Client: What chemical problem does this site on the tail assembly chaperone pose?

Consultant: It is a mostly helical surface where acidic side chains and a few arginines lie among aromatic and aliphatic ones. A binder has to cover the greasy parts without burying charges that have no partner. All structures and all verdicts on whether a change helps, harms or preserves binding come from computation, not measurement.

Client: The target sequence is: MSSKSIEDRKAALFARTSTPVLLQSAATLEALSSPTADQRMVRAWTFDEIERRVGKITLDEEPEFERVYDETDSYLAALVALRPQLAK

The starting antibody Fv, numbered sequentially along each chain, is: VH: QVQLVQSGAEVKKPGASVKVSCKASGYTKKYPFLNWVRQAPGQGLEWMGWIYLKLELTNYAQKVQGRVTMTADTSTSTAYMDLRSLRSDDTAVYYCARAGPVENDYSVLIIDVWGQGTTVTVSS VL: DIVMTQTPLSLSVTPGQPASISCKSSQSLLHSNGKTYLYWYLQKPGQPPQLLIYEVSNRFSGVPDRFSGSGSGTDFTLKISRVEAEDVGIYYCMQRIVYPLTFGQGTKVEIK

A model of the two together, with the target as the first chain:
């Protein structure tokens, strides 16, 4: 499978997906206890796309991100804490 | 105490791929960032990227973007760095290294634990 | 990318004498949050790097007080007040203000 085909599938997955729907998907994917290889891949793509829309966590933000992650056990909760526009 | 133990040395031809493993013992969820850093013979250190282990989220250095894939298997506490389309200038020692807070000070994140290194030699 | 330039690249020191290593960055390492993201590592022969100094001047746990860091903005210095045999190795400065993380070329410290 070409690398272009993978990027095309990724882009198609998100082209019509609103940020609120992505957040619901991210929460569901994060909650999986025994995700399949495909689920792990889609999970990584989903979080990557959310970060593309709201800005990737910067180096100076990583300590606060880690603090919230340690308290909540949730990457999504930590991301929302640093990107409050997602909390709507 | 976190320790990082890496796979053994590799010899490869140009155009091949190499996959280096990094197994953590004493892991805590507080420090899920794992960095990969390489060092060419007689040269300095070069950051390649990191992986956020539990979700396999990655951030790659531009120089290796498109040729590197970092993955993790949390059931075995092992991370992997796969570098493809090898060139002679990829000859280096490859380190995994963990980031974490200093003494519970979450305002400070440091790279404090390093694996022993994996020598990868790419020769024609 | 932020370029980190170390001087000297090699230093030969009589035991017990001081050593000083300069690191200059191509851009300020001072963040708007007031922190300066400059770090020093030592790589002893045959070993991986180990952290010495974080955020300009803070000694990491277990690092002897003969090591001190200073500087601001783009100009930084690591000093060893009295070099001992165990201090032999290559010293690197590193910036952690932006990706990619970048290191200086290294300064090799030897005993003569």
């Amino acid at each position: 499978m070409s690398s272009k085909s993978i990027e095309d599938r990724k882009a198609a997955l998100f082209a019509r997906t609103s940020t609120p729907v992505l957040l619901q998907s991210a929460a569901t994917l994060e909650a999986l206890s025994s995700p399949t290889a495909d689920q792990r891949m889609v999970r990584a793509w989903t979080f990557d796309e959310i970060e593309r829309r709201v800005g990737k966590i910067t180096l100076d933000e990583e300590p606060e991100f880690e603090r919230v992650y340690d308290e909540t056990d949730s990457y999504l909760a930590a991301l929302v804490a640093l990107r409050p526009q997602l909390a709507k | 105490q976190v320790q990082l133990v890496q796979s053994g040395a590799e010899v490869k031809k140009p155009g091949a791929s190499v996959k280096v493993s990094c197994k953590a013992s004493g892991y805590t969820k507080k420090y899920p960032f794992l960095n990969w850093v390489r060092q060419a013979p007689g040269q300095g250190l070069e950051w390649m990227g990191w992986i956020y282990l539990k979700l396999e989220l990655t951030n790659y250095a531009q120089k290796v973007q498109g040729r590197v894939t970092m993955t993790a298997d949390t059931s075995t506490s092992t991370a992997y760095m796969d570098l493809r389309s090898l060139r002679s200038d990829d000859t280096a020692v490859y380190y995994c290294a963990r980031a974490g807070p200093v003494e519970n000070d979450y305002s400070v994140l440091i790279i404090d634990v390093w694996g022993q290194g994996t020598t990868v030699t790419v020769s024609s | 990318d932020i370029v980190m330039t170390q001087t000297p690249l090699s230093l030969s020191v009589t035991p017990g004498q001081p050593a000083s290593i300069s690191c200059k960055s191509s851009q300020s390492l001072l963040h708007s949050n007031g922190k300066t993201y400059l770090y020093w590592y030592l790589q002893k022969p045959g070993q991986p790097p180990q952290l010495l100094i974080y955020e300009v001047s803070n000694r990491f746990s277990g690092v002897p007080d003969r090591f001190s860091g200073s500087g601001s903005g783009t100009d930084f210095t690591l000093k060893i007040s009295r070099v001992e045999a165990e201090d032999v190795g290559i010293y690197y400065c590193m910036q952690r203000i932006v990706y990619p993380l970048t290191f200086g070329q290294g300064t090799k410290v030897e005993i003569k």

What does heavy-chain Tyr106Ala do?

Consultant: The predicted effect is negative. It strips a large aromatic side chain from CDR-H3, but neither the starting design nor this variant settles into a reliable pose, so I cannot name a lost contact.

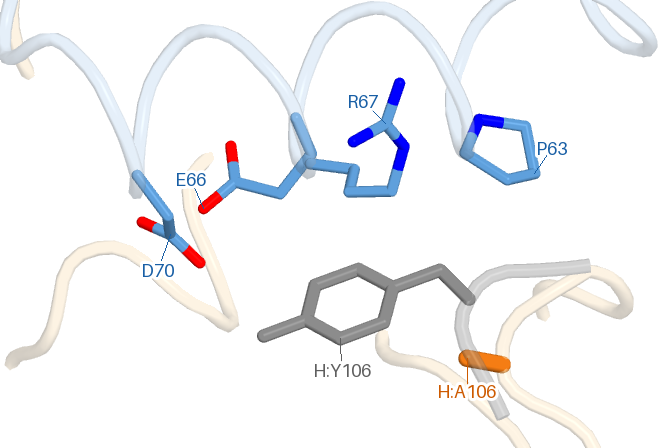
Heavy-chain Tyr106Ala near target Pro63, Glu66, Arg67 and Asp70, with the old side chain gray, the new one orange and target residues blue. Dashes in these pictures mark polar contacts in a single prediction; the discussion ignores those that don't recur across predictions.

Client: And heavy-chain Glu56Val + light-chain Arg96Asn?

Consultant: The pair scores below the starting design. It removes a negative charge from CDR-H2 and a positive one from CDR-L3. Either could matter, and the binding geometry remains uncertain.

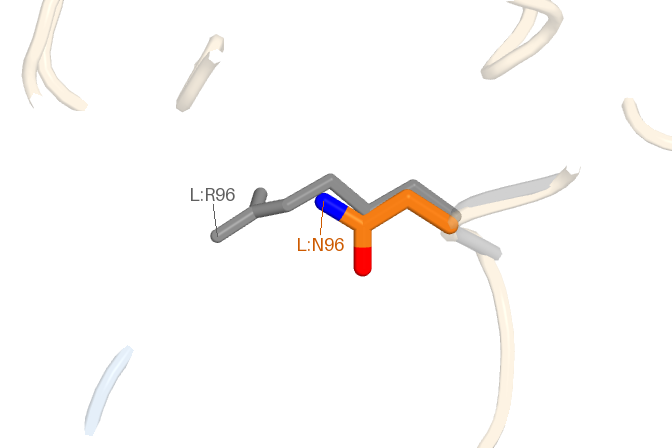
Light-chain Arg96Asn, with the old binder laid onto the new pose and no target residue close enough to draw.

Client: What about light-chain Leu101Phe?

Consultant: It is predicted to weaken binding. This CDR-L3 position stays hydrophobic but takes on a rigid ring. Bulk may be the trouble, though there is no dependable pose to check.

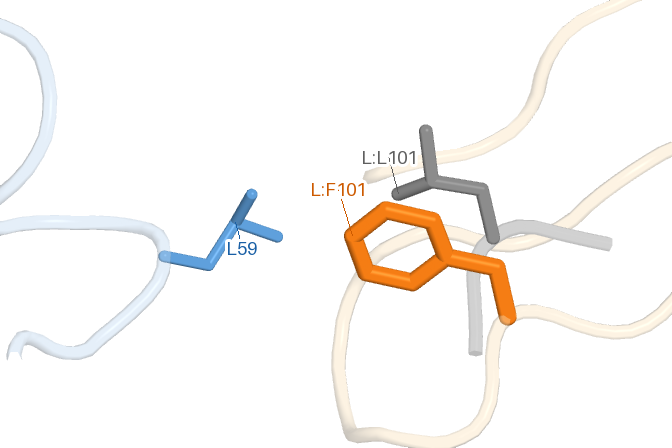
Light-chain Leu101Phe beside target Leu59.

Client: How does light-chain Arg96Tyr fare?

Consultant: It is predicted to destabilize the complex. Both variants lacking this arginine fall behind, which suggests its charge suits an acidic target, although the contacts are unresolved.

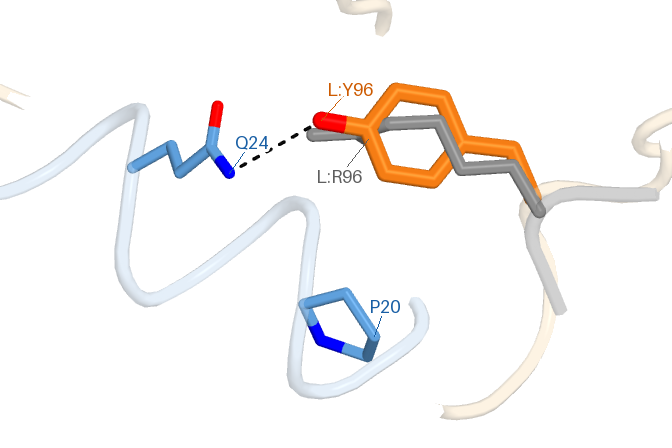
Light-chain Arg96Tyr near target Pro20 and Gln24, with the old binder laid onto the new pose.

Client: And light-chain Leu101Tyr?

Consultant: The predicted effect is negative, as with phenylalanine. A hydroxyl does not rescue the ring, and the placement on the target is still unclear.

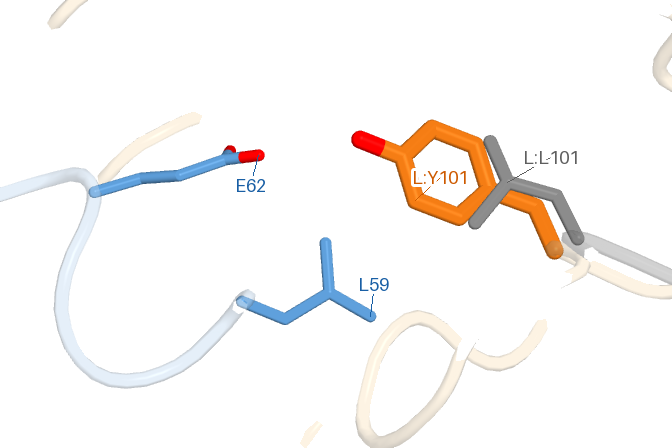
Light-chain Leu101Tyr beside target Leu59 and Glu62.

Client: What happens with heavy-chain Ser107Tyr?

Consultant: The prediction is essentially unchanged. CDR-H3 accepts the much larger side chain without gaining a trustworthy pose, so the serine stays.

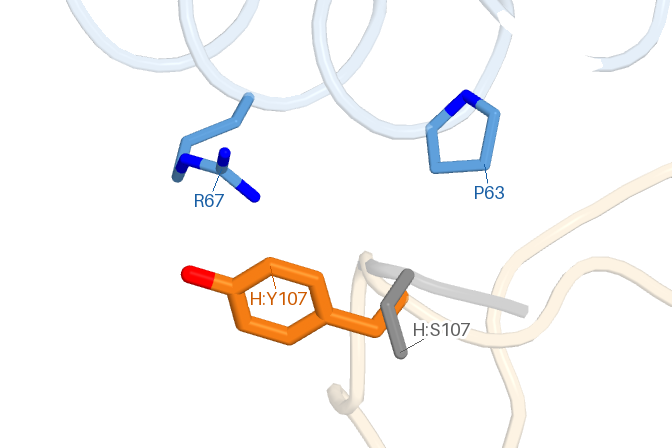
Heavy-chain Ser107Tyr near target Pro63 and Arg67.

Client: And with heavy-chain Leu55Ser?

Consultant: It scores below the starting design. A small polar residue offers less hydrophobic surface in CDR-H2, a plausible cost that I cannot tie to a contact in such uncertain models.

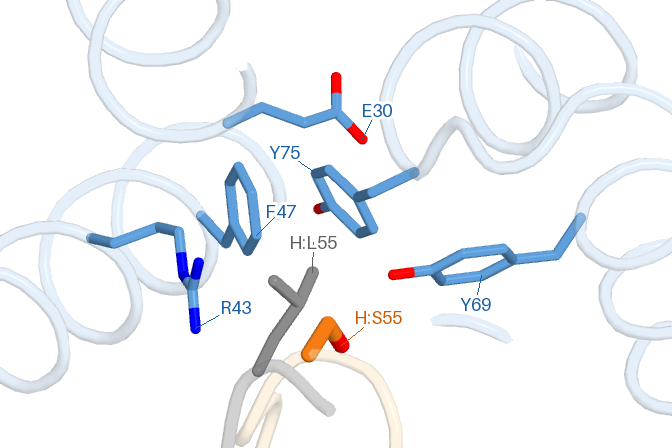
Heavy-chain Leu55Ser among target Glu30, Arg43, Phe47, Tyr69 and Tyr75.

Client: What about heavy-chain Lys30Leu?

Consultant: The predicted effect is neutral. Trading this CDR-H1 charge for a hydrophobic group leaves the pose undefined, and the lysine is kept.

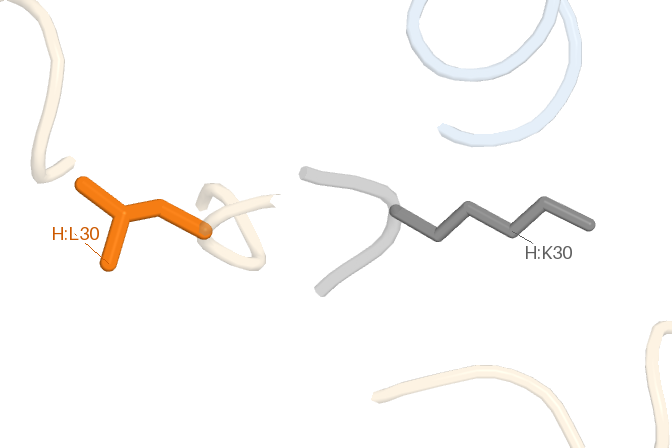
Heavy-chain Lys30Leu, with the old binder laid onto the new pose and no target residue within drawing range.

Client: And heavy-chain Leu57Val + light-chain Tyr37Phe?

Consultant: Together they score about level with the starting design, which remains the best design so far. They shorten a CDR-H2 side chain and remove a CDR-L1 hydroxyl, without settling how the antibody sits.

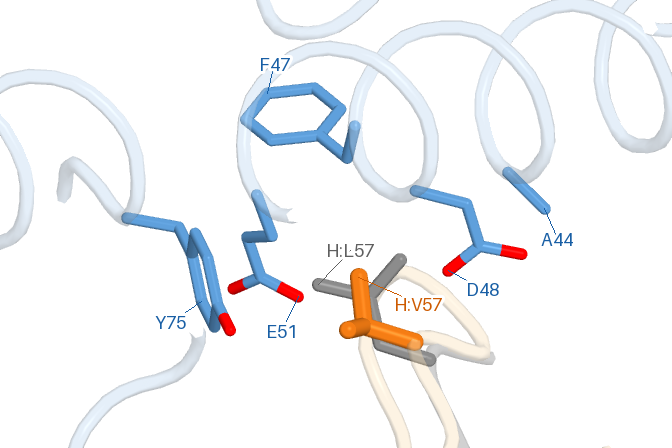
Heavy-chain Leu57Val near target Ala44, Phe47 and Tyr75.

Client: What does heavy-chain Phe33Ile do?

Consultant: The modelled interface improves, and the substitution is carried forward. There is now a credible pose, in which this CDR-H1 isoleucine just grazes target Glu62 and Glu66. Such light contact hardly explains the gain. Perhaps the smaller side chain lets the neighboring loops settle against the target.

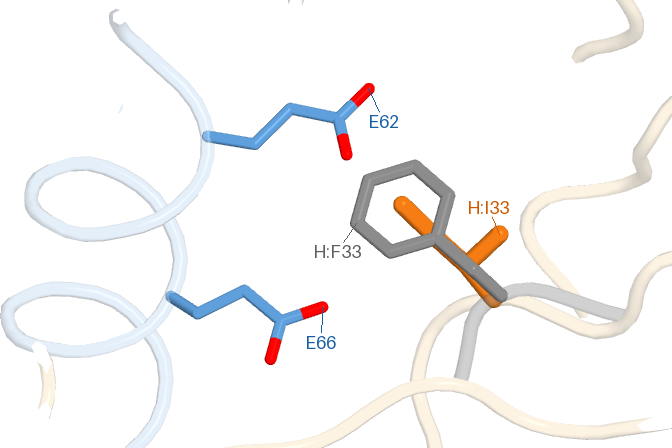
Heavy-chain Phe33Ile beside target Glu62 and Glu66.

Client: On that background, what about heavy-chain Tyr52Phe?

Consultant: It is predicted to strengthen binding greatly, and it joins the best design so far. The CDR-H2 tyrosine lies against target Tyr69 and Tyr75 and hydrogen-bonds to Tyr69. Phenylalanine gives up that bond but keeps both packing partners. Meanwhile, heavy-chain Tyr31 gains packing against target Tyr69 and a backbone hydrogen bond to target Asp70.

My inference is that the hydroxyl holds this aromatic cluster in a less favorable arrangement. A hydrogen bond is not automatically a net gain, since its partners must also give up water.

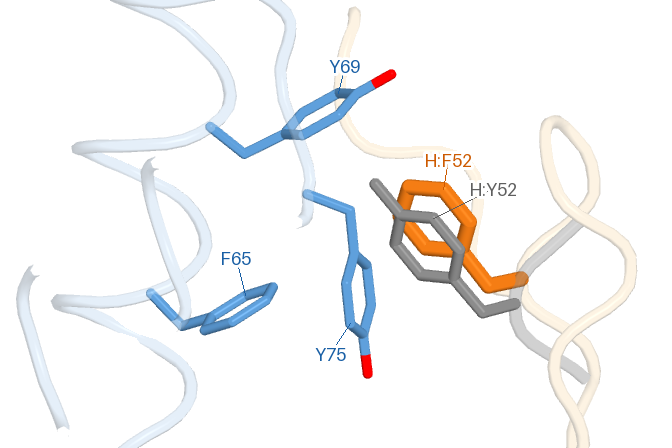
Heavy-chain Tyr52Phe with target Phe65, Tyr69 and Tyr75.

Client: How does light-chain Leu101Tyr fare in this setting?

Consultant: The modelled interface deteriorates sharply. The leucine brushes target Leu59, whereas the tyrosine brushes Glu62 instead. Light-chain Tyr99 loses its packing on target Leu59, heavy-chain Pro32 comes off target Tyr69, and heavy-chain Tyr31 loses its backbone bond to target Asp70. A new backbone bond from heavy-chain Lys30 to target Tyr69 does not compensate. The ring probably disturbs how both chains sit, which fits the earlier aromatic substitutions here. Leucine stays.

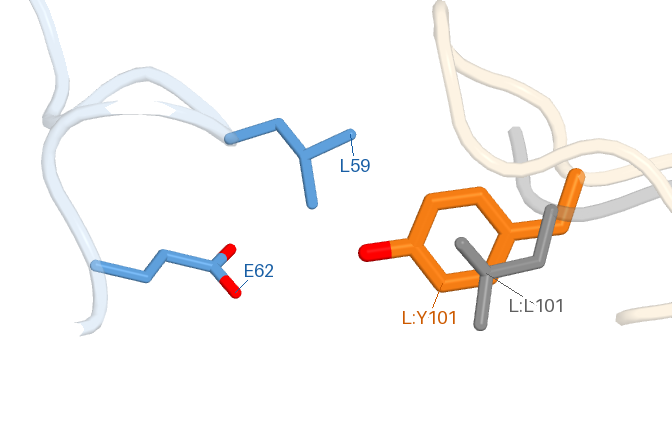
Light-chain Leu101Tyr with target Leu59 and Glu62.

Client: And heavy-chain Tyr31Phe + light-chain Ile97Leu?

Consultant: The pair scores below the best design so far. In CDR-H1, Tyr31 rests on target Phe65, Glu66 and Tyr69, with its backbone bonded to Asp70. Phenylalanine retains only the Glu66 packing. Light-chain position 97, in CDR-L3, makes only glancing contact with target Leu59 either way. The contacts point toward the heavy-chain substitution, but the trial does not separate the two.

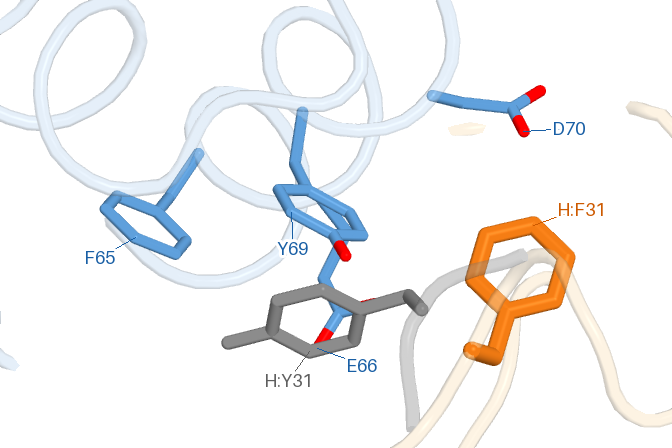
Heavy-chain Tyr31Phe with target Phe65, Glu66, Tyr69 and Asp70.

Client: What about heavy-chain Ala99Asn + Tyr106Gly?

Consultant: This pair is predicted to stabilize the complex, and both substitutions are kept. Position 99 has no consistent target contact before or after. Tyr106 packs against target Glu66, Arg67 and Asp70 and hydrogen-bonds to Asp70, all of which glycine gives up. Heavy-chain Pro32 also leaves target Tyr69, and heavy-chain Leu109 leaves target Glu62 and Pro63.

In exchange, heavy-chain Val102 packs on target Pro63, and light-chain Arg96 hydrogen-bonds to the backbone of target Leu59. CDR-H3 may be adopting a better shape, though the contacts alone do not explain the gain. Neither substitution can take the credit, and alanine at 106 scores below tyrosine in the starting design, so smaller is not simply better.

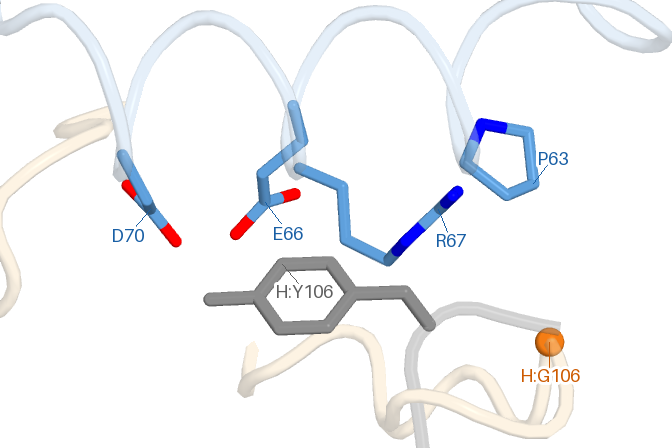
Heavy-chain Tyr106Gly with target Pro63, Glu66, Arg67 and Asp70.

Client: And heavy-chain Leu55Tyr + Pro101Leu?

Consultant: The predicted effect is strongly negative. Leu55 nestles against target Glu30, Arg43, Phe47 and Tyr75. Tyrosine keeps those, adds Tyr69 and hydrogen-bonds to Glu30. In CDR-H3, Pro101 only skims target Glu66, while leucine packs on Pro63 and Arg67.

However, the pose shifts. Heavy-chain Ile33 and Asn99 gain contacts with target Glu66, and heavy-chain Phe52 with target Phe65. But heavy-chain Lys29 loses its salt bridge to target Glu66, and heavy-chain Tyr31 comes off target Phe65 and Glu66. Extra bulk or the loss of proline's rigidity could be displacing CDR-H1, and I cannot say which.

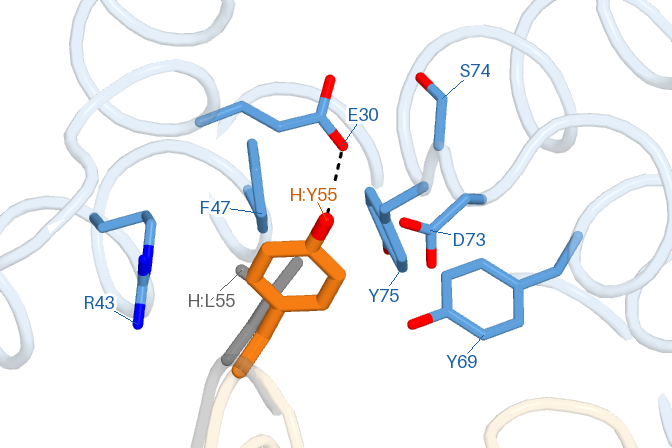
Heavy-chain Leu55Tyr with target Glu30, Arg43, Phe47, Tyr69 and Tyr75.

Client: Which design is best overall?

Consultant: The one carrying heavy-chain Phe33Ile + Tyr52Phe + Ala99Asn + Tyr106Gly, with the light chain unchanged. It scores far above the starting design and has a confidently predicted interface.

Its sequence is: VH: QVQLVQSGAEVKKPGASVKVSCKASGYTKKYPILNWVRQAPGQGLEWMGWIFLKLELTNYAQKVQGRVTMTADTSTSTAYMDLRSLRSDDTAVYYCARNGPVENDGSVLIIDVWGQGTTVTVSS VL: DIVMTQTPLSLSVTPGQPASISCKSSQSLLHSNGKTYLYWYLQKPGQPPQLLIYEVSNRFSGVPDRFSGSGSGTDFTLKISRVEAEDVGIYYCMQRIVYPLTFGQGTKVEIK

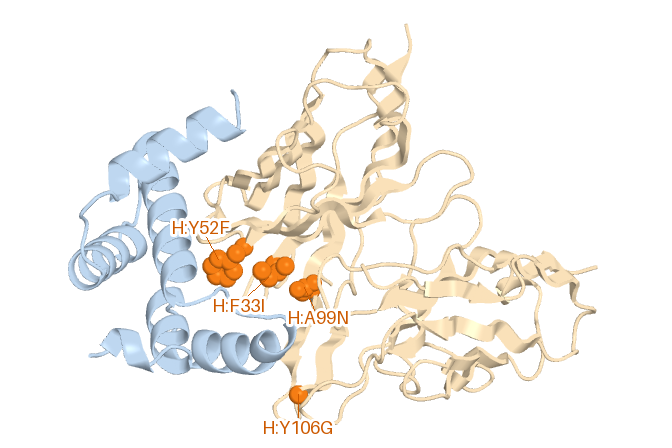
The whole final complex, with the target pale blue, the binder pale orange and side chains that differ from the start as orange spheres.

Client: So what does this target want from a binder?

Consultant: The predictions favor a hydrophobic center bordered by complementary charges. Heavy-chain Phe52, Leu55 and Leu57 cover the target patch formed by Ala44, Phe47, Tyr69 and Tyr75, with a hydroxyl-free ring preferred at 52. Heavy-chain Tyr31 lies across target Phe65, Glu66 and Tyr69, and heavy-chain Val102 covers target Pro63.

Around that center, heavy-chain Lys29, Lys54 and Glu56 form salt bridges with target Glu66, Asp73 and Arg40, respectively, while heavy-chain Lys30 hydrogen-bonds to the backbone of target Asp70. Light-chain Arg96 and Tyr99 each combine packing on target Leu59 with a polar bond to target Glu62, and light-chain His31 hydrogen-bonds to target Asp60. Many of these roles rest on the modelled structure alone.

The predictions also favor isoleucine over phenylalanine at heavy-chain 33, and asparagine at heavy-chain 99 together with glycine at 106. They argue against rings at light-chain 101, replacing light-chain Arg96, shrinking heavy-chain Leu55 to serine, and adding local contacts at the cost of CDR-H1's hold on the target.